The target is a DUF433 domain-containing protein.

Target sequence: MRCWRGSLASALRCRVIHCRIVADMASVQKSMRIRRETLRAIEQLGSEEGLDFSATANQLLEEAVRMRRCPGIVFTHGPSGRRATVAGTGLDVWEIVATYHGLGRSERRLRRAYDWLTEPQLRAALAYYAQYPDEVDARLRREASLSAASLERHHPALVVRARRPPRR

Starting binder sequence: MEKILAEFLFQLFFMRSNFKKVDEKKAYKMFEIIMDNFEEIMKKNGVSPEDIKEMKKELEEFFDYLAEEAKKNR

The predicted pose of the binder on its target:
């Protein structure tokens, strides 16, 4: 916007510099008008979660975009914050993906393990993982780290047994 | 082989969350399916049937431990 304008080369340099500056700040500023009742609802949700308006609005917008890209996924509160879940099941995406990995990434075995879930429900979890692998993988790594630490602290003999070769 | 076994134990540990959300019968069915996959991998890596049997017994004991822990948190 401030990029002006004597020549095309000058305009291009200005636009590039502006884009880089915005990217370096990790966010983009946009102005919008919000209906008064929507604003109050956002503020109430933020108060319930201990978040300011900007954090609440960004969370809501991102979740809305993700739900439109990934039908069958909703977001719920958990101990580690907001998380993706398969609508109507109470099962988190990361939980289904963890089981999927443990089954050798076999969709057939996953369907057998979750035989009370419909095929669209399982596909919703896997499709979300395909779209947002970094998020899901980061959650899996954190869960693995917390679980290993808990196991070592409270059940050290089981950890030693698990890491040894089989015995006769 | 120790690394492979440790990876399976961590995968079973992830299933702990499922114990709180599914009944025990479903959890053991999921475990059976995971163990079938484990046995297949061990066979492909040249592990003897006797060694596979012993390793499965250890994994079953660990899974039973996780199942009992999940019941205490209900």
């Amino acid at each position: 916007m401030r990029c002006w304008r004597g020549s095309l080369a000058s305009a291009l340099r200005c636009r590039v510099i502006h884009c880089r500056i915005v990217a370096d700040m990790a966010s983009v500023q946009k102005s919008m008008r919000i209906r008064r009742e929507t604003l109050r609802a956002i503020e109430q949700l933020g108060s319930e979660e201990g978040l300011d308006f900007s954090a609440t609005a960004n969370q809501l917008l991102e979740e809305a975009v993700r739900m439109r890209r990934c039908p069958g996924i909703v977001f719920t509160h958990g101990p580690s914050g907001r998380r993706a879940t398969v609508a109507g099941t109470g099962l988190d995406v990361w939980e289904i993906v963890a089981t999927y990995h443990g089954l050798g990434r076999s969709e057939r075995r996953l369907r057998r393990a979750y035989d009370w879930l419909t095929e669209p429900q399982l596909r919703a979890a896997l499709a979300y993982y395909a779209q947002y692998p970094d998020e899901v993988d980061a959650r899996l790594r954190r869960e693995a780290s917390l679980s290993a630490a808990s196991l070592e602290r409270h059940h050290p003999a089981l950890v030693v047994r698990a890491r040894r070769p089989p015995r006769r | 082989m120790e690394k492979i076994l440790a990876e399976f134990l961590f995968q079973l540990f992830f299933m702990r969350s499922n114990f709180k959300k599914v009944d025990e019968k479903k959890a053991y069915k999921m475990f059976e399916i995971i163990m079938d996959n484990f046995e297949e991998i061990m066979k492909k890596n040249g592990v003897s049937p006797e060694d596979i049997k012993e390793m499965k017994k250890e994994l079953e004991e660990f899974f039973d431990y996780l199942a009992e822990e999940a019941k205490k948190n209900r």

Every structure and every effect on binding described here was predicted by computation, not measured.

## Position 26

The first mutant, Lys26→Tyr, scored below the starting binder. The binder's lysine had rested against target Trp116, but the tyrosine could not be placed reliably, so the reason remained unclear. The starting binder stayed as the working design.

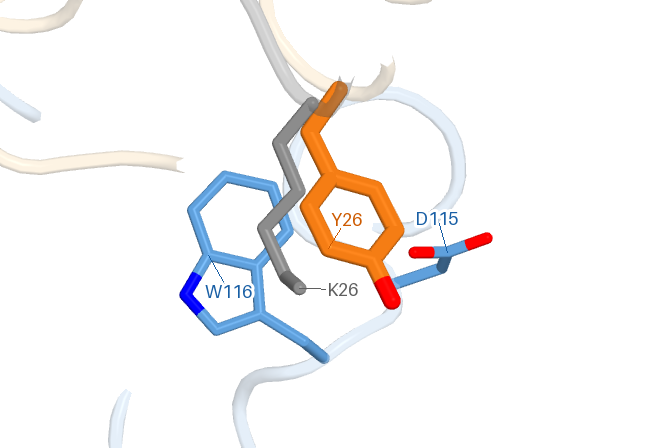
Lys26→Tyr near target Asp115 and Trp116, with the old side chain gray, the new one orange and target residues blue. In every panel, a dashed line is a polar contact in that particular model; the discussion ignores those that don't recur across predictions.

## Positions 33 and 69

Ile33→Tyr + Glu69→Asp left predicted affinity about level and was not kept. The binder settled somewhat differently, yet its tyrosine met the same target residues as the isoleucine: Leu103, Arg109, Arg112 and Ala113. Neither acid at position 69 engaged the target consistently.

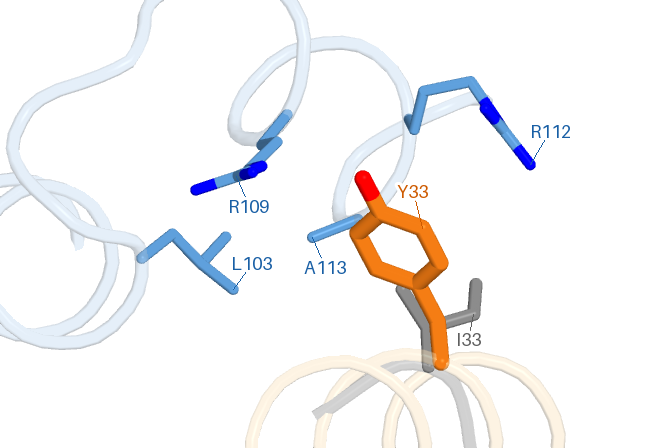
Ile33→Tyr by target Leu103, Arg109, Arg112 and Ala113, with the old binder overlaid on the new pose.

## Positions 2, 58 and 69

The calculation was indifferent to Glu2→Arg + Glu58→Gly + Glu69→Asp. Binder Glu2 had leaned on target Arg163, whereas arginine only grazed that positively charged stretch, and Gly58 gave up contact with target Arg161. These contacts seemed dispensable, but the working design stood.

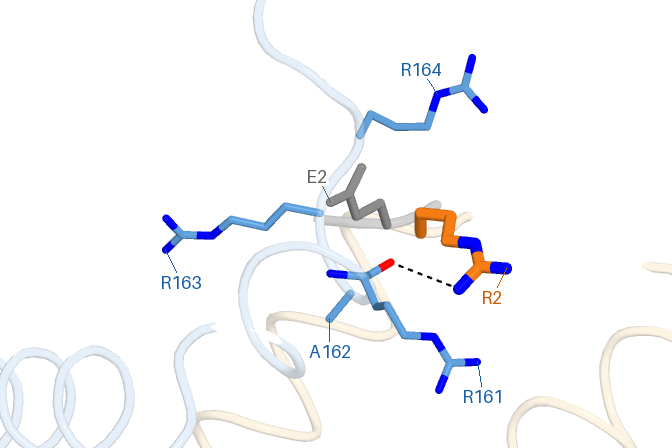
Glu2→Arg near target Arg161 through Arg164, with the old binder overlaid on the new pose.

## Positions 11 and 51

Gln11→Lys + Asp51→Pro scored alongside the working design and was set aside. Lysine still touched target Gly102, but lost the glutamine's hydrogen bond to that backbone and its contact with target His101. A new salt bridge from binder Glu2 to target Arg164 may have compensated.

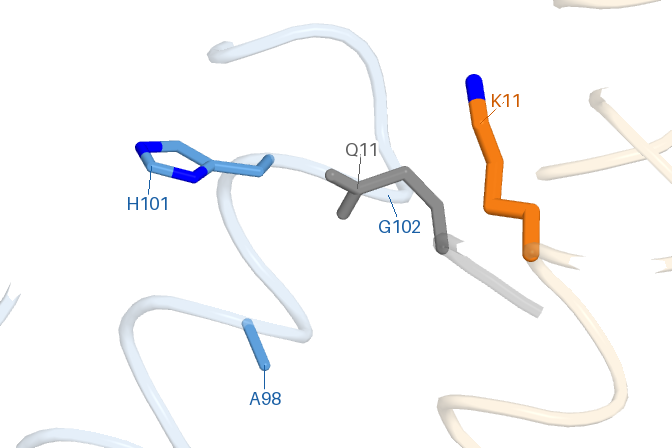
Gln11→Lys beside target Ala98, His101 and Gly102.

## Positions 13 and 14

Phe13→His + Phe14→Val was predicted to strengthen binding and became the working design. Binder Phe13 had lain against target Ser147 and Leu151; histidine kept the serine contact and hydrogen-bonded to target Glu143. The bulky Phe14 had spanned target Trp94, Ala98, Leu140, Glu143 and Ala144, while valine met just Glu95 and Ala98.

The binder repositioned, bringing its Phe10 against target Ala98 and Glu143. A polar partner for the glutamate or a less crowded fit could explain the gain, but neither substitution was tested alone.

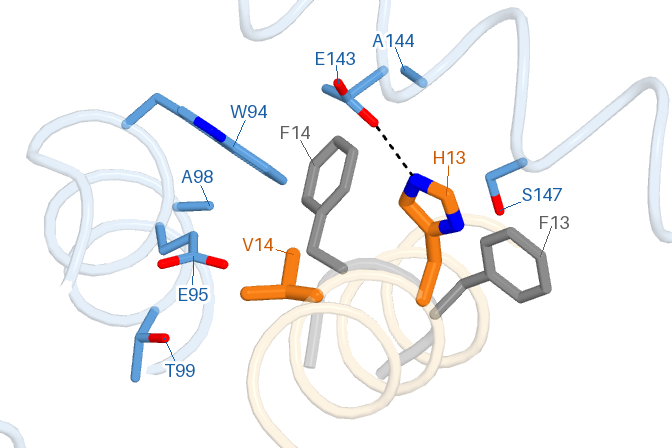
Phe14→Val and Phe13→His among target Trp94, Glu95, Ala98, Thr99, Glu143, Ala144 and Ser147.

## Positions 29 and 54

Predicted affinity hardly moved with Lys29→Arg + Glu54→Asp, which was not adopted. Arginine preserved the salt bridge to target Asp115, while the shorter Asp54 lost the one to target Arg161, apparently at little cost.

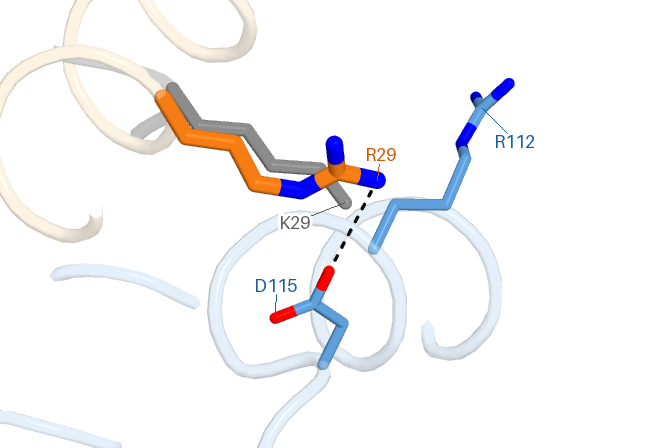
Lys29→Arg near target Arg112 and Asp115.

## Positions 10, 18 and 51

Phe10→Val + Asn18→Lys + Asp51→Gln was strongly disfavored by the calculation and was dropped. Valine retained target Glu143 and Ala144 but no longer reached Ala98, with which binder Gln11 and Val14 also lost contact. Lys18 kept the hydrogen bond to target Tyr114, and Gln51 forfeited a salt bridge to target Arg167. Any of the substitutions could have contributed.

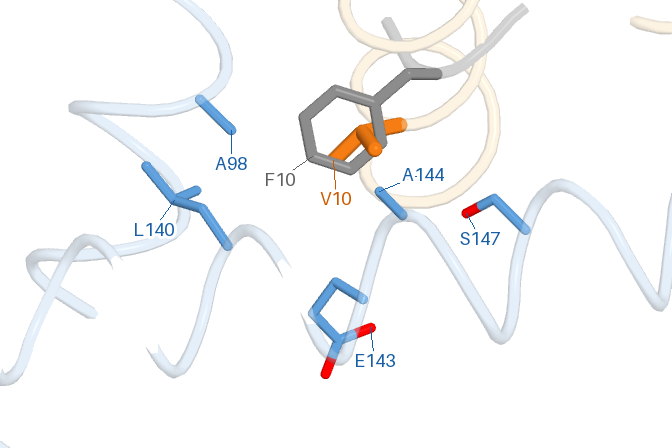
Phe10→Val facing target Ala98, Leu140, Glu143, Ala144 and Ser147.

## Position 10

With Phe10→Asn alone, predicted affinity fell, and the phenylalanine stayed. Asparagine hydrogen-bonded to the target backbone at Leu140 and Ala144, but binder residues 10, 11 and 14 again let go of target Ala98. The new bonds probably could not repay the loss of a large side chain's coverage.

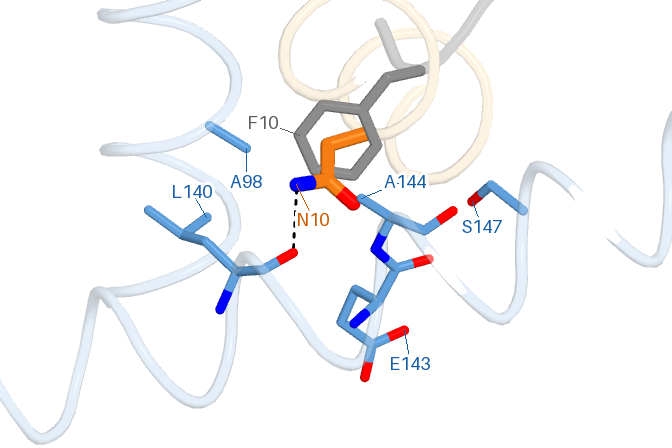
Phe10→Asn facing target Ala98, Leu140, Glu143, Ala144 and Ser147.

## Position 6

Ala6→Met made no appreciable difference to predicted binding and was not retained. The binder's alanine had no lasting partner, and methionine merely brushed target Ala148 and Ala162, presumably burying little surface.

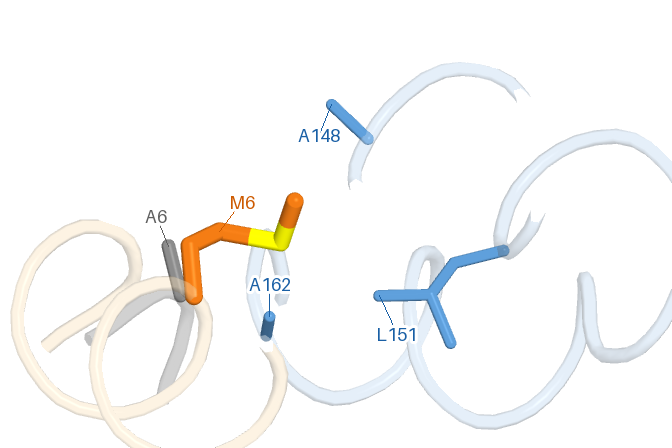
Ala6→Met near target Ala148, Leu151 and Ala162.

## Positions 9 and 21

Leu9→Pro + Lys21→Arg was predicted to weaken binding and was discarded. Proline still touched target Leu151, though it tends to strain a helix such as this one. Binder Lys21 had formed salt bridges with target Asp92 and Glu95; arginine kept the latter, lost the former and hydrogen-bonded to the backbone of target Gly90. Either change might have been responsible.

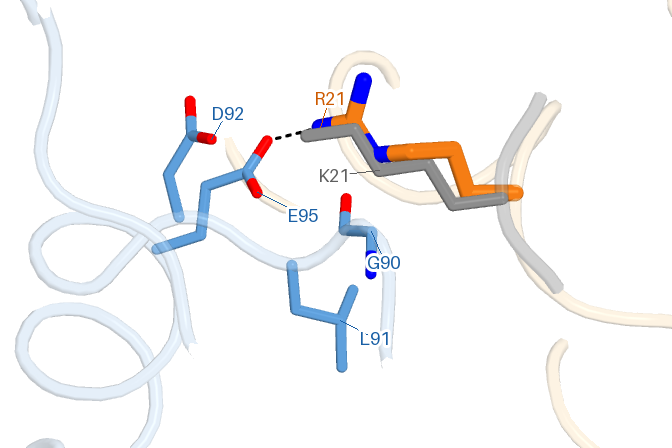
Lys21→Arg beside target Gly90, Leu91, Asp92 and Glu95.

## Position 7

Glu7→Ala scored on a par with the working design, which was kept. The binder's glutamate had only skimmed target Gly102, so there was probably little to lose when alanine fell short of it.

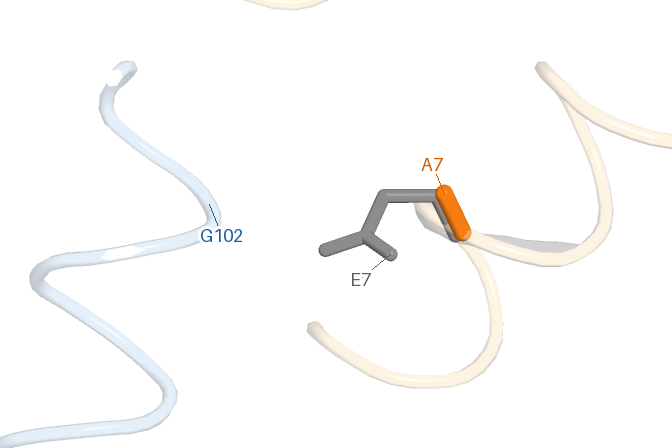
Glu7→Ala near target Gly102.

## Positions 30 and 55

The calculation disfavored Met30→Leu + Met55→Gly, and the mutant went no further. Binder Met30 had stretched across target Ala113, Tyr114 and Trp116, whereas the shorter, branched leucine reached only the alanine. Gly55 removed just a glancing contact with target Arg161, making the lost aromatic contacts the likelier cause, though glycine can also loosen a helix.

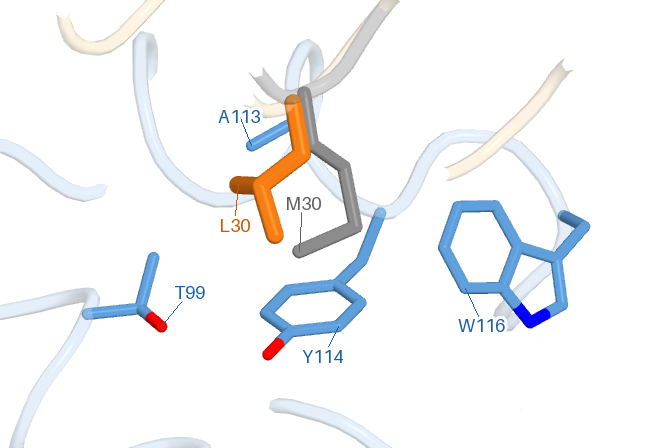
Met30→Leu among target Thr99, Ala113, Tyr114 and Trp116.

## Position 18

Predicted affinity rose sharply with Asn18→Gln, and this mutant became the working design. Glutamine preserved the hydrogen bond to target Tyr114 and also nestled against that ring and target Leu91 and Glu95. Binder Val14 gained contact with target Trp94.

One extra methylene apparently let the amide keep its partner while filling the space around it. The earlier Lys18 was long too, but was charged and had engaged only Tyr114.

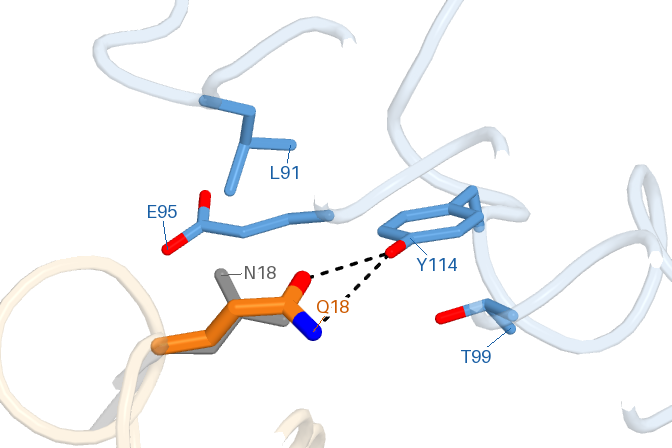
Asn18→Gln among target Leu91, Glu95, Thr99 and Tyr114.

## Position 10

Phe10→Ile scored far below the working design and was rejected. Of the phenylalanine's target partners, Ala98, Glu143 and Ala144, only the last remained. Hydrophobicity alone seemed insufficient: like valine and asparagine, isoleucine may simply have been too short.

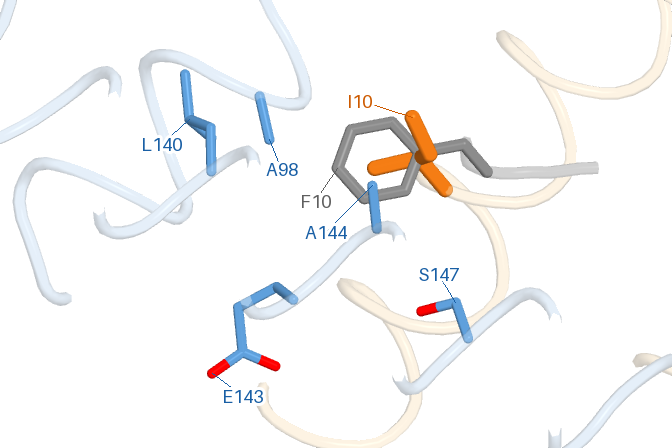
Phe10→Ile facing target Ala98, Leu140, Glu143, Ala144 and Ser147.

## Positions 6, 10 and 58

Ala6→Met + Phe10→Arg + Glu58→Ile was favored by the calculation and carried forward as the working design. Methionine now lay against target Val159, Ala162 and Arg163. Arginine left target Ala98 and Glu143 and ran along Ala144, Ser147 and Ala148, plausibly offering the reach that shorter replacements lacked. Ile58 kept contact with target Arg161 without the salt bridge.

Binder His13 also exchanged its hydrogen bond to target Glu143 for bonds to Ser147 and Ser150. Since Met6 alone had been neutral in an earlier background, the substitutions may have cooperated; none could be credited individually.

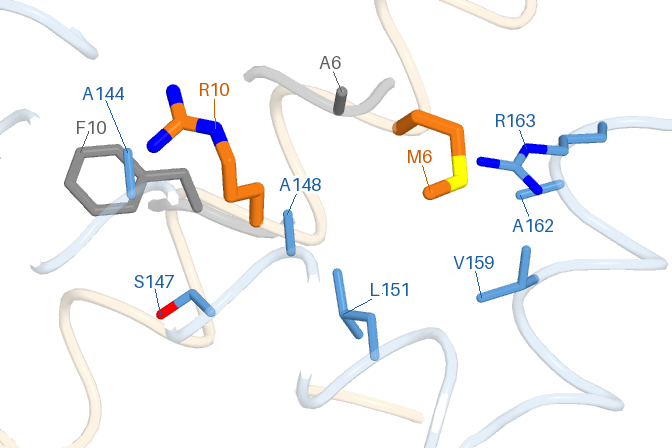
Phe10→Arg and Ala6→Met along target Ala144, Ser147, Ala148, Leu151, Val159, Ala162 and Arg163.

## Position 55

On its own, Met55→Gly left predicted binding essentially unchanged and was not kept. Only a faint contact with target Pro166 disappeared. Although the background differed, this pointed toward Leu30 as the problem in the earlier pairing.

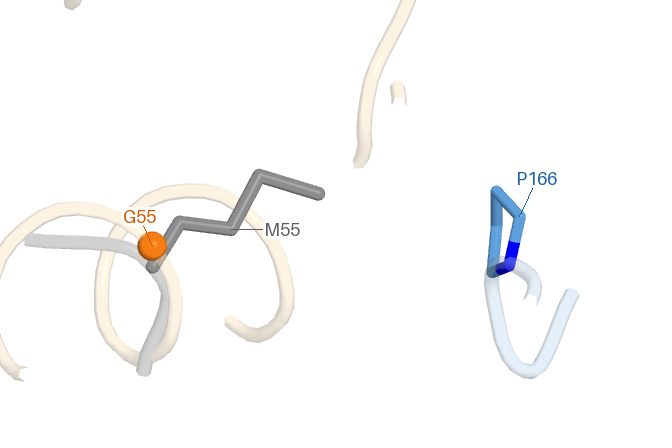
Met55→Gly near target Pro166.

## Position 36

Asp36→Glu was neither favored nor disfavored, so the binder kept its aspartate. Both acids formed a salt bridge with target Arg112, whose flexible side chain could presumably accommodate either length.

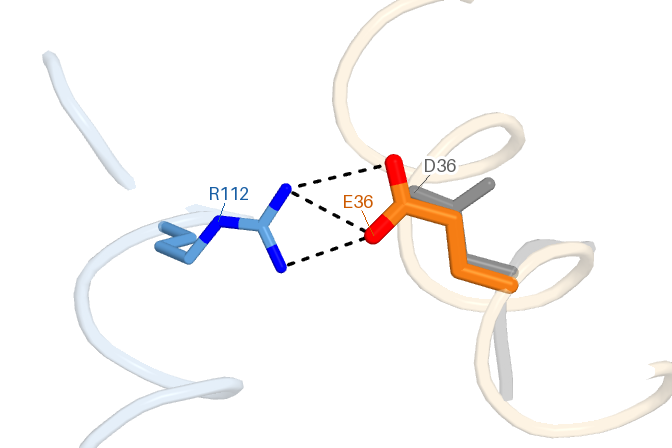
Asp36→Glu opposite target Arg112.

## Positions 33 and 40

Ile33→Val + Glu40→Asp scored level with the working design and did not replace it. Valine retained the contacts with target Leu103, Arg109, Arg112 and Ala113, and aspartate retained the salt bridge to Arg109. As with tyrosine earlier, binder position 33 seemed forgiving about size.

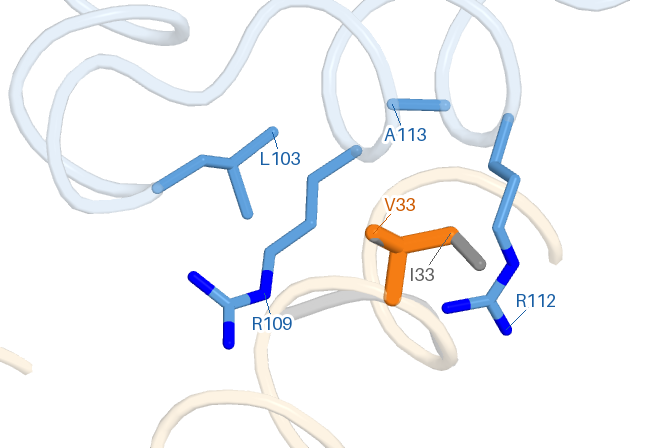
Ile33→Val against target Leu103, Arg109, Arg112 and Ala113.

## The design and its target

The best design carried Ala6→Met + Phe10→Arg + Phe13→His + Phe14→Val + Asn18→Gln + Glu58→Ile. It scored far above the starting binder, and its interface was predicted with confidence.

Final binder sequence: MEKILMEFLRQLHVMRSQFKKVDEKKAYKMFEIIMDNFEEIMKKNGVSPEDIKEMKKILEEFFDYLAEEAKKNR

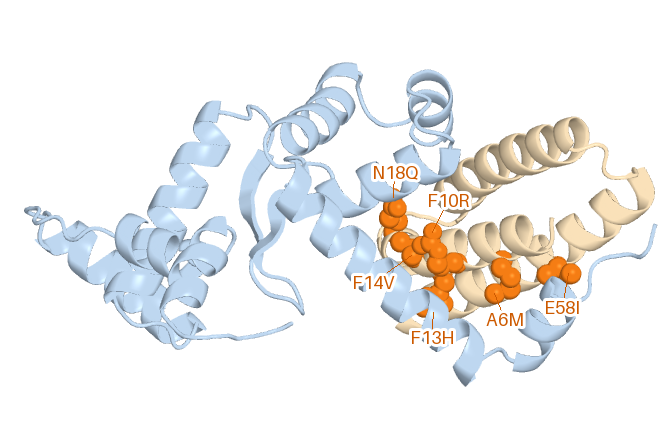
The final complex, with the target pale blue, the binder pale orange and side chains that differ from the start as orange spheres.

The predictions favored a close fit along the binder's first helix. The clearest preference was for glutamine at position 18, which in the final model lay against target Leu91 and Glu95 and hydrogen-bonded to Thr99, Tyr114 and the Glu95 backbone. Binder position 10 appeared to need a long or large side chain beside target Ala144, either phenylalanine or arginine accompanied by Met6 and Ile58. Binder His13 and Val14 were favored as a pair, ending with the polar ring against target Ser147 and Ser150 and the small hydrophobic group against target Trp94.

Less directly, the predictions supported keeping binder Lys21 between target Asp92 and Glu95, and a long, flexible Met30 against target Tyr114 and Trp116. They tolerated different hydrophobic sizes at binder position 33, either acid at 36 and 40 opposite target Arg112 and Arg109, and side-chain removal at 7 and 55. They argued against short side chains at binder position 10, tyrosine at 26 and, more tentatively, leucine at 30 and proline within the first helix.